# Tuning a nanobody against a cupin domain

The target is a cupin type-2 domain-containing protein from Candidatus Edwardsbacteria, possibly just one domain of it.

Target sequence: MVTIETLDFNTAEKARKGVFSQPQALVNYLHLKQGQEVPKHLANADMVYLIVLQGEGVFNFEEKDHVMKHGQLAAVTRGTPMHITNQRPEDLGFLVIKTPNPEIE

Starting nanobody (VHH): QVQLVESGGGLVQPGGSLRLSCVDSRSTISKYDANWYRQAPGKERELVAALLTDGILFYADSVKGRFTISRDNAKNTVYLQMRDLKPEDTAVYYCNLLRSLEDVLGPWGQGTQVTVSS

The two are predicted to dock like this:
Amino acid sequence: MVTIETLDFNTAEKARKGVFSQPQALVNYLHLKQGQEVPKHLANADMVYLIVLQGEGVFNFEEKDHVMKHGQLAAVTRGTPMHITNQRPEDLGFLVIKTPNPEIE
Amino acid sequence: QVQLVESGGGLVQPGGSLRLSCVDSRSTISKYDANWYRQAPGKERELVAALLTDGILFYADSVKGRFTISRDNAKNTVYLQMRDLKPEDTAVYYCNLLRSLEDVLGPWGQGTQVTVSS
């Protein structure tokens, strides 16, 4: 079975949770305007992949800032502290892929 | 609509103790990671403590050894036990389970004020 989803990179849409949601993986799309953040928290899946699709953001992993822009991606393991901010006037759009899905029992 | 309710804050002298509580009427708290944040006036919100569903613990360096996060599944409640409180701990404290993007992006609840002053 094939499911195709299209993401809206414009500011008219809020962040989209559960672009795909199966036991194997959770795929979320997050969209941050200037000054918005994902507050510091611990990675809660065995692996969390963060893939920048649009714009540029500051991704703090383990108290170290990484400026990431479109085409860049990171992989972090469970328990890694993460904090994501958009300090740019351009919108930041990125995927968060969690494996296995931490929200399915 | 925000369904998390924080309580247990108050005015306390340096060296004192408080226990904060967080109750969620909409969900079973044990199914989600528990997080306590605080925000002092003019400062950014900081993660103070976290307890993941698999038992992983996190404490900010500034509170290690003084604060303990826990949960009571029978009462569906998350706690933050704070001991040896200092003026620097003065802040509004927020509980968040980060269950959804709405939880992450906000708006957050009202929190509970902790004031440490002699």

The site spans strands and loops. At the start, the binder's CDR2 rests against target K40, L42, R78 and P81, while CDR3 reaches target A15, K17, L30, V38 and H41. Binder D33 in CDR1 hydrogen-bonds to target N44, and the framework meets target P39 and K40.

Numbering is sequential along each chain rather than by an antibody scheme, and residues belong to the binder unless marked as the target's. Each variant is made from, and compared with, the best design so far. All structures and binding effects here are computed predictions, not measurements.

## 1. What does I56->Q + R99->Q + L101->Y do?

Result: The variant ranks level with the start and is not kept. In CDR2, Q56 gives up isoleucine's packing on target R78. In CDR3, Q99 loses a backbone hydrogen bond to target K17, and Y101 leaves target A15, K17 and L30 for target N28. The tie suggests that these starting contacts are replaceable.

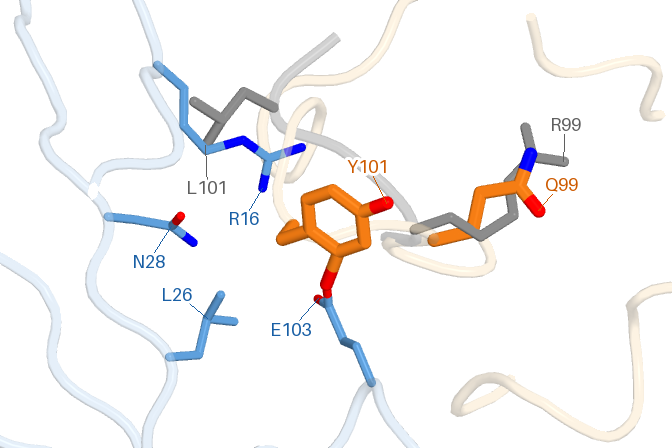
L101->Y and R99->Q near target R16, L26, N28 and E103, with old side chains gray, new ones orange and target residues blue. In every panel, a dashed line is a polar contact in that particular model; the text goes by what most predictions agree on, which may be fewer bonds.

## 2. How does D54->R + I56->V + S100->G fare?

Result: Predicted binding is about the same, so the start stays. D54 in CDR2 forms a salt bridge with target R78. Arginine puts a like charge there but pairs with target D46 as the pose shifts, which may compensate. The shorter V56 only grazes target G79, and G100 in CDR3 gains a backbone hydrogen bond to target K98.

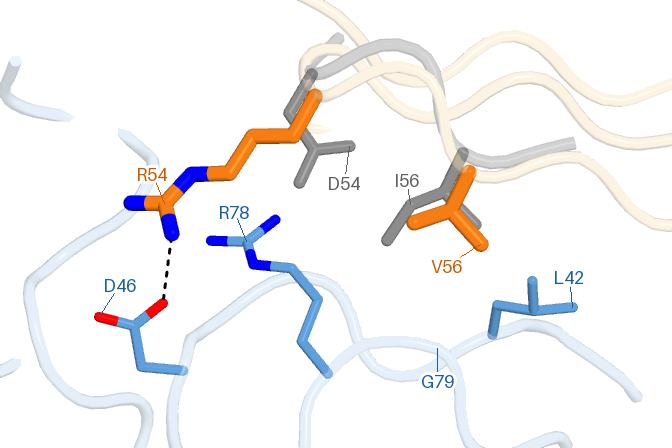
D54->R and I56->V with target L42, D46, R78 and G79.

## 3. What happens with I56->L + L101->P?

Result: The ranking holds steady, and neither mutation is kept. Position 56 moves from target R78 to G79. P101 still touches target L30 but trades target A15 and K17 for V96 and K98, so one set of packing contacts seems to substitute for another.

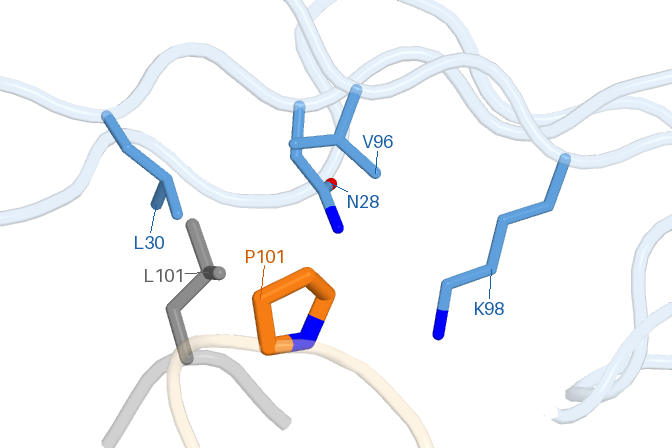
L101->P with target N28, L30, V96 and K98.

## 4. Where does K31->N + D33->Y + F58->W rank?

Result: It ranks alongside the start, which remains the best design so far. In CDR1, N31 hydrogen-bonds to the backbone of target P102, where lysine had no lasting contact, while Y33 swaps a hydrogen bond with target N44 for packing. W58 in CDR2 covers the same target K40, L42 and P81 as phenylalanine.

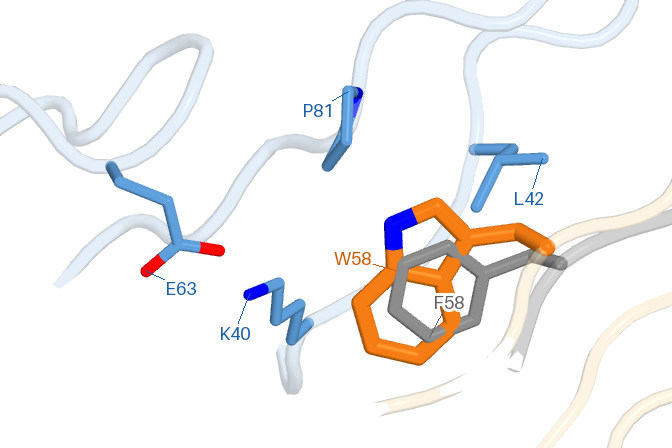
F58->W with target K40, L42, E63 and P81.

## 5. What is the effect of F58->W + V104->L?

Result: The pair is predicted to boost binding and becomes the best design so far. W58 lays a larger ring on target K40, L42 and P81, and the longer L104 in CDR3 moves from target V38 to P39 and H41. R99 also gains a hydrogen bond to the backbone of target E103. Fuller nonpolar packing is a plausible cause, though neither mutation is tested alone.

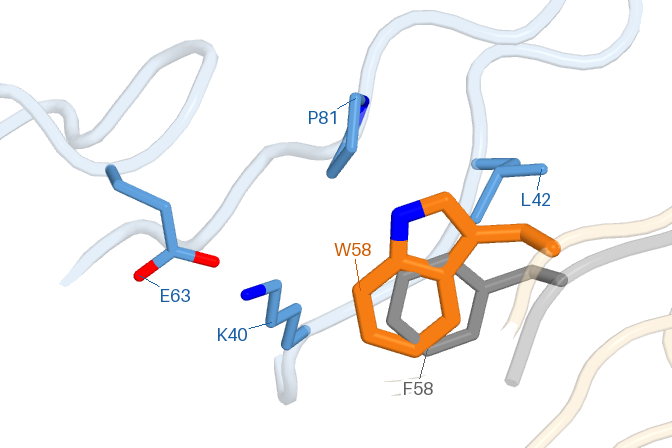
F58->W beside target K40, L42, E63 and P81.

## 6. How does R99->Y + L101->F + L104->W compare?

Result: The score is essentially unchanged, and variant 5 stays. Y99 loses arginine's hydrogen bond to target E103. F101 keeps target L30 but exchanges target H41 and V96 for V38, while W104 gives up target H41 and spreads across target L32, E37, V38 and P39. CDR3 accommodates these aromatic rings without net benefit.

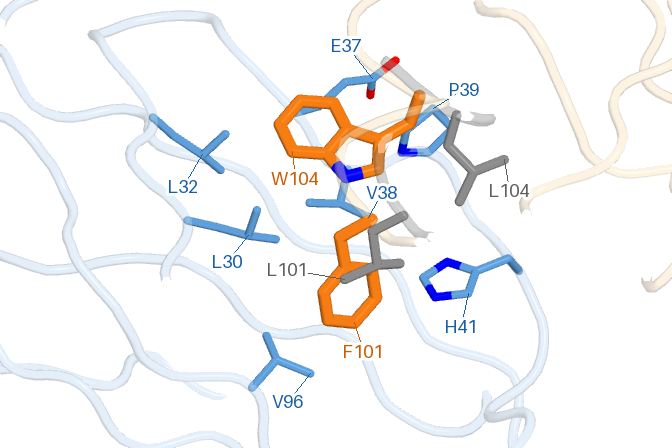
L101->F and L104->W with target L30, L32, E37, V38, P39, H41 and V96.

## 7. What comes of R99->D + L101->K + L105->I?

Result: No clear change in binding is predicted, so these CDR3 mutations are dropped. D99 places a negative charge near target E103, arginine's former partner. K101 leaves its nonpolar contacts and bonds through its backbone to target N28, and position 105 moves from target K14 to P39. In the shifted pose, new hydrogen bonds from S100 and D103 may offset the losses.

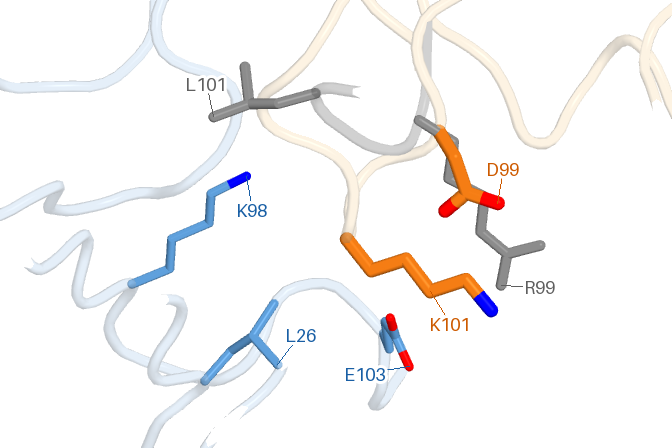
L101->K and R99->D with target L26, K98 and E103.

## 8. What does L52->P + L105->V do?

Result: This variant is far inferior by the score and is discarded. In the best design so far, L52 in CDR2 packs against target L42 and R78, and L105 against target K14. The variant has no reliable pose, so its contacts cannot be read. Proline may distort CDR2, but valine could contribute too.

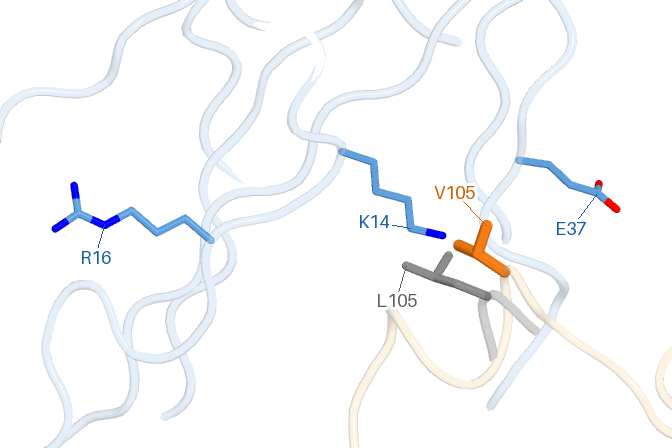
L105->V with target K14, R16 and E37.

## 9. How does D33->P + L101->G + L104->E fare?

Result: It ranks higher, and all three mutations carry forward. P33 packs on target N44, which aspartate only brushed. G101 replaces packing on target L30, H41 and V96 with backbone hydrogen bonds to target R16 and E103, while E104 moves from target P39 and H41 to K14. The pose shifts, and S100 gains bonds to target N28 and K98. Glycine's flexibility may let CDR3 settle into this polar network, although its effect is not isolated.

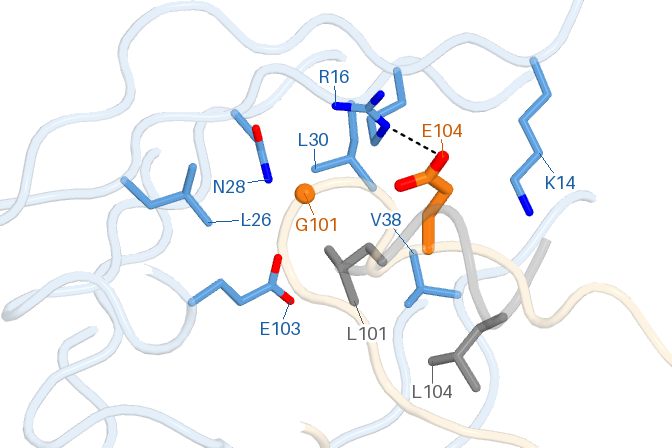
L101->G and L104->E with target K14, R16, L26, N28, L30, V38 and E103.

## 10. What happens with S100->P + E104->L?

Result: The score barely moves, leaving variant 9 in place. Proline has neither a hydroxyl nor a backbone NH, and P100 loses serine's hydrogen bonds to target N28, N44, K98 and E103, keeping only packing on the last. L104 returns from target K14 to P39 and H41, perhaps balancing that loss.

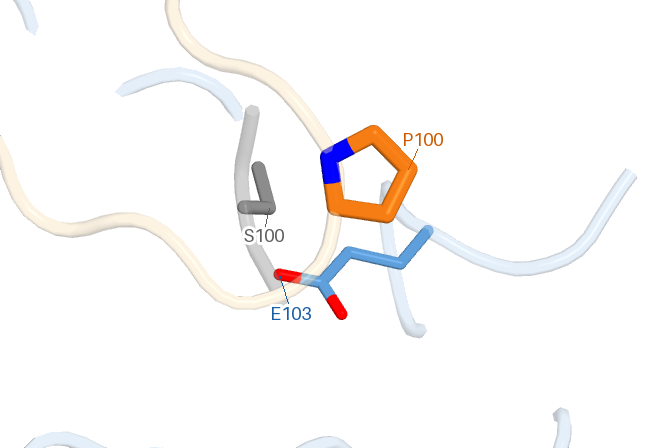
S100->P beside target E103.

## 11. Where does T28->N + E104->L rank?

Result: It ties with variant 9 and is not kept. Position 28 in CDR1 makes no persistent contact as either residue. L104 exchanges target K14 for H41 and L105 gains contacts with target K14 and V38, but W58 slips off target P81 and S100 loses a bond to target K98. These changes appear to cancel.

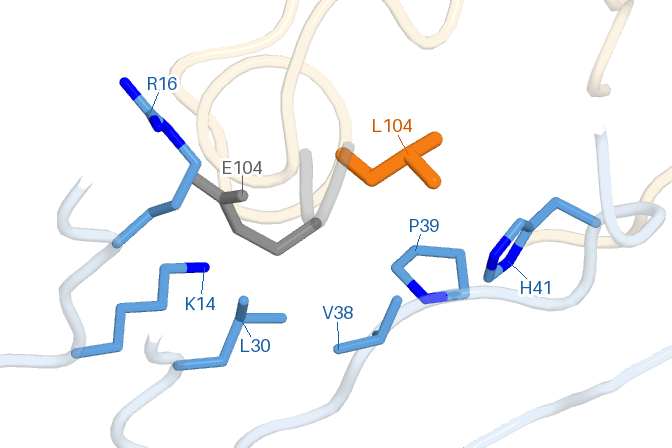
E104->L with target K14, R16, L30, V38, P39 and H41.

## 12. What is the effect of T28->N + P33->D + E104->L?

Result: This combination is superior by the score and becomes the best design so far. L104 keeps target K14 and adds V38, while S100 gains backbone bonds to target N44 and K98 but loses one to target N28. Binder N28 still has no steady contact. Only P33->D separates this from variant 11, so aspartate seems to help in this setting. D33 hardly touches target N44, where proline packed, so its own contacts do not explain why.

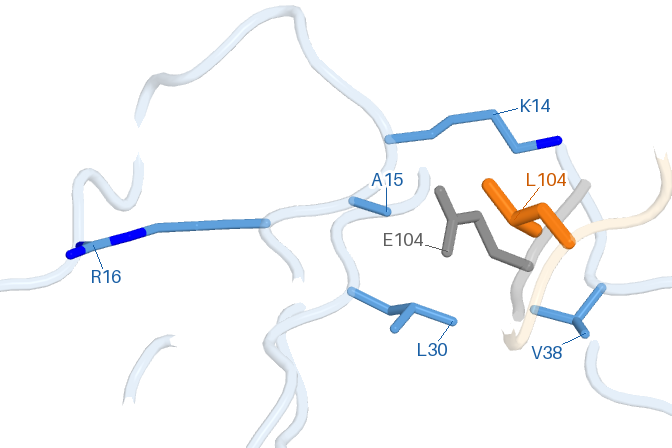
E104->L with target K14, A15, R16, L30 and V38.

## 13. How does A50->G + E102->A + D103->G compare?

Result: It is predicted to diminish binding sharply, and variant 12 stays. In CDR3, E102 forms a salt bridge with target K17, while D103 forms one with target K98 and hydrogen-bonds to target N28. A102 merely packs on target R16, and G103 has no stable contact. G50 in CDR2 nearly loses target L42, and the pose shifts. Removing both acids from a lysine-bearing surface is a likely cause.

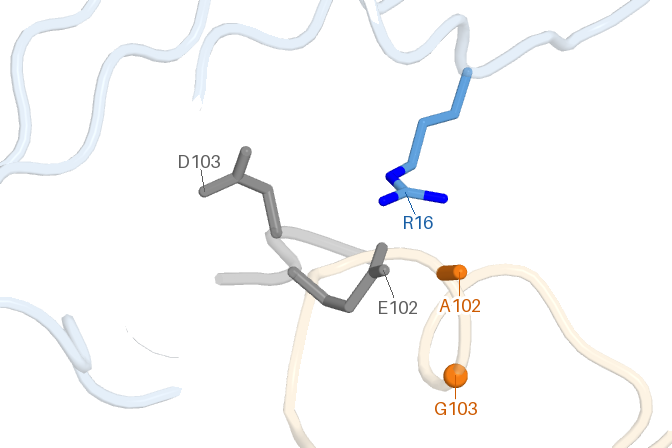
E102->A and D103->G with target R16.

## 14. What comes of W58->Y + D103->Y + L104->I?

Result: The variant ranks much lower and is set aside. Y103 packs on target H41, abandoning aspartate's links to target N28, L30, V96 and K98. Y58 hydrogen-bonds to target K40 instead of packing on it, and I104 leaves target K14 and V38 for A15. As in variant 13, losing D103 accompanies a large drop, though other mutations may share the cost.

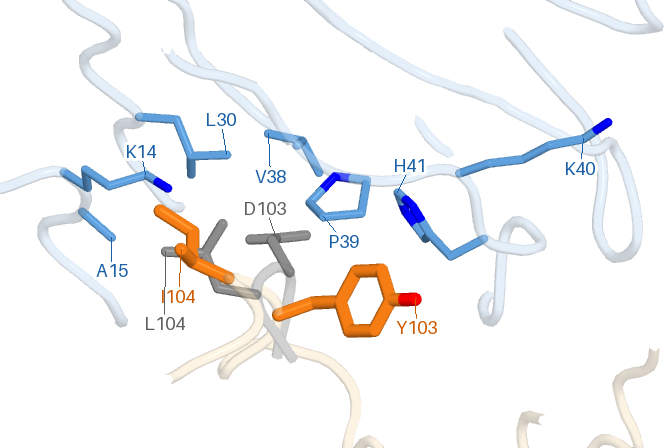
D103->Y and L104->I with target K14, A15, L30, V38, P39, K40 and H41.

## 15. What does D33->E + A50->T + G101->D do?

Result: It is inferior by the score, so variant 12 stands. E33 and T50 touch target N44 and L42, respectively, much as before. D101 replaces glycine's backbone bond to target N28 with a side-chain bond and adds a salt bridge to target K98. However, the pose shifts and S100 loses its hold on target N44, K98 and P102. The new charge pair may not repay that rearrangement.

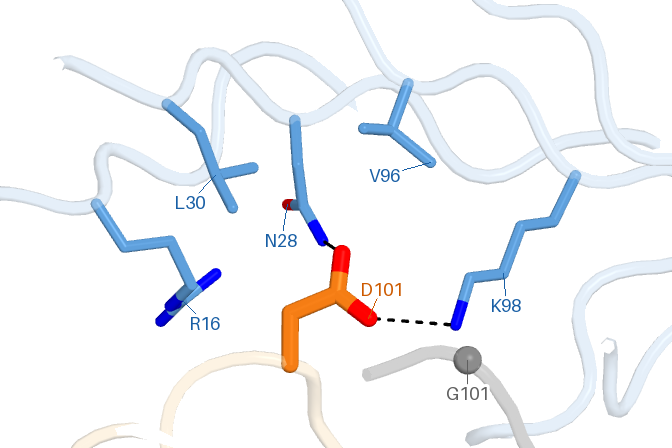
G101->D with target R16, N28, L30, V96 and K98.

## 16. How does L52->F + W58->F + L104->A fare?

Result: Predicted binding falls steeply, and nothing is kept. The mutations alter the packing of L52 on target L42 and R78, W58 on target K40, L42 and P81, and L104 on target K14 and V38. No trustworthy pose emerges to show what replaces it. This echoes variant 8, hinting that leucine's shape matters at 52.

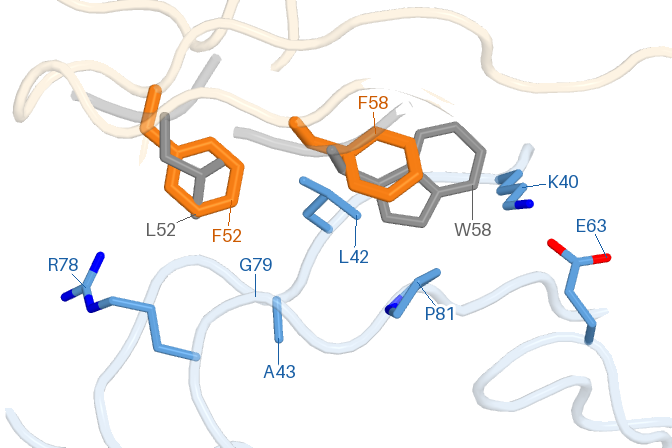
L52->F and W58->F with target K40, L42, A43, E63, R78, G79 and P81.

## 17. What happens with I56->W + L98->R + G101->Q?

Result: The variant ranks far below variant 12 and is dropped. W56 adds target G79 to its contact with target R78. R98 in CDR3 keeps target H41 and reaches L42 and N44, but brings a positive charge near target K98. Q101 trades the backbone bond to target N28 for packing on target L30, V38, H41 and V96. The pose shifts and S100 loses its backbone bonds, so repulsion and bulk may outweigh the added contacts.

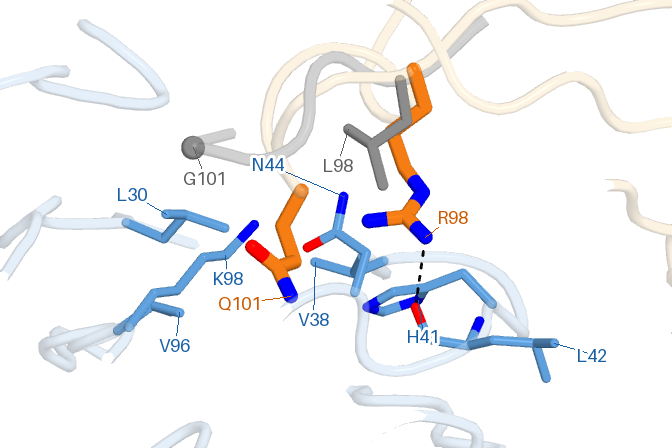
G101->Q and L98->R with target L30, V38, H41, L42, N44, V96 and K98.

## 18. Where does D54->P + G101->S rank?

Result: It ranks much lower, leaving the best design so far unchanged. P54 loses aspartate's salt bridge and packing with target R78, with no substitute like the one in variant 2. S101 keeps the backbone bond to target N28 and adds one to target E103, yet neighboring E102 loses its salt bridge to target K17. Disruption in either loop could explain the drop.

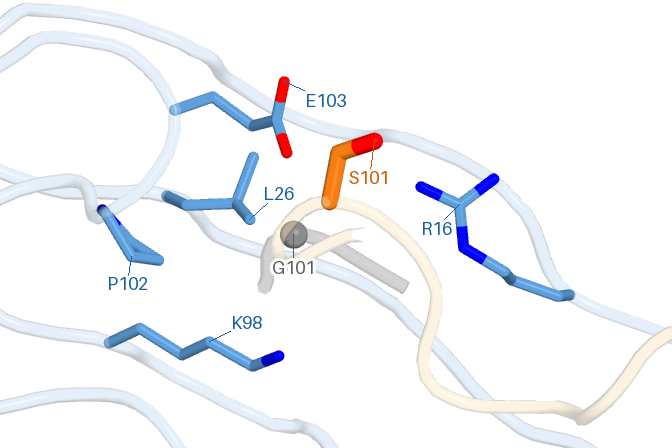
G101->S with target R16, L26, K98, P102 and E103.

## 19. What is the effect of W58->F + S100->P?

Result: The pair is predicted to diminish binding greatly and is not kept. F58 holds target L42 and P81 but loses K40. P100 still packs on target P102 but lacks serine's backbone bonds to target N44 and K98, and E102 parts from target K17. S100->P was tolerated in variant 10, so either the smaller ring is costly or the rearranged CDR3 now depends more on serine.

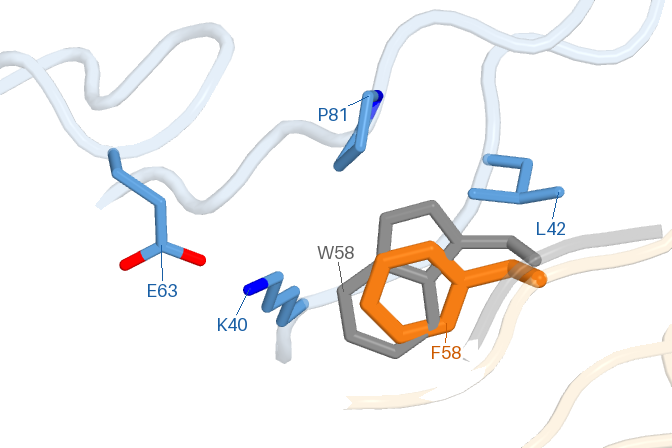
W58->F with target K40, L42, E63 and P81.

## What does this target want from a binder?

The best design overall is variant 12, which ranks far higher than the start and has a confidently predicted interface. Its net changes are T28->N + F58->W + L101->G + V104->L.

Final sequence: QVQLVESGGGLVQPGGSLRLSCVDSRSNISKYDANWYRQAPGKERELVAALLTDGILWYADSVKGRFTISRDNAKNTVYLQMRDLKPEDTAVYYCNLLRSGEDLLGPWGQGTQVTVSS

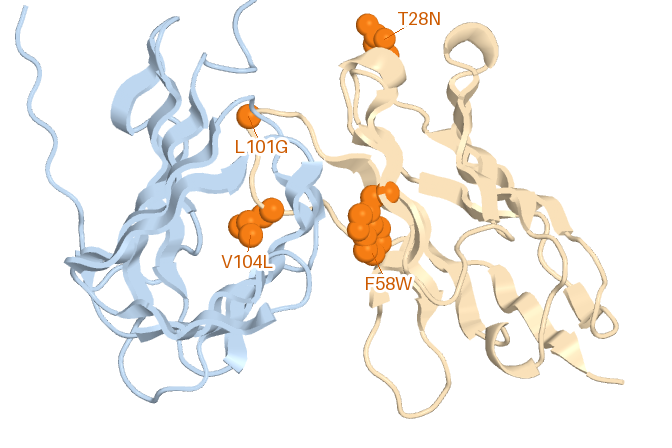
The whole final complex, with the target pale blue, the binder pale orange and side chains that differ from the start as orange spheres.

The predictions favor a mostly nonpolar CDR2 around target L42: a small A50, leucine at 52, and tryptophan at 58 spanning target K40, L42 and P81. D54 supplies an acid for target R78, while position 56 tolerates several modest substitutions. Framework Y37 and L47 hold target K40, though neither is varied.

In CDR3, they favor serine at 100 and flexible glycine at 101, whose backbones bond to target N44, K98 and N28. Acids at 102 and 103 pair with target K17 and K98. Leucines flank this polar stretch, with L98 on target H41, L104 on target K14 and V38, and L105 on target P39. In CDR1, aspartate is preferred to proline at 33 in the final setting.

The predictions disfavor variants that replace L52, shrink W58, remove the CDR3 acids, put proline at 54 or a positive charge at 98, or add a side chain at 101 once the loop has rearranged. Every variant combines mutations, so these are patterns rather than isolated effects. Across them, extra contacts tend not to help when the existing hydrogen bonds and salt bridges are displaced.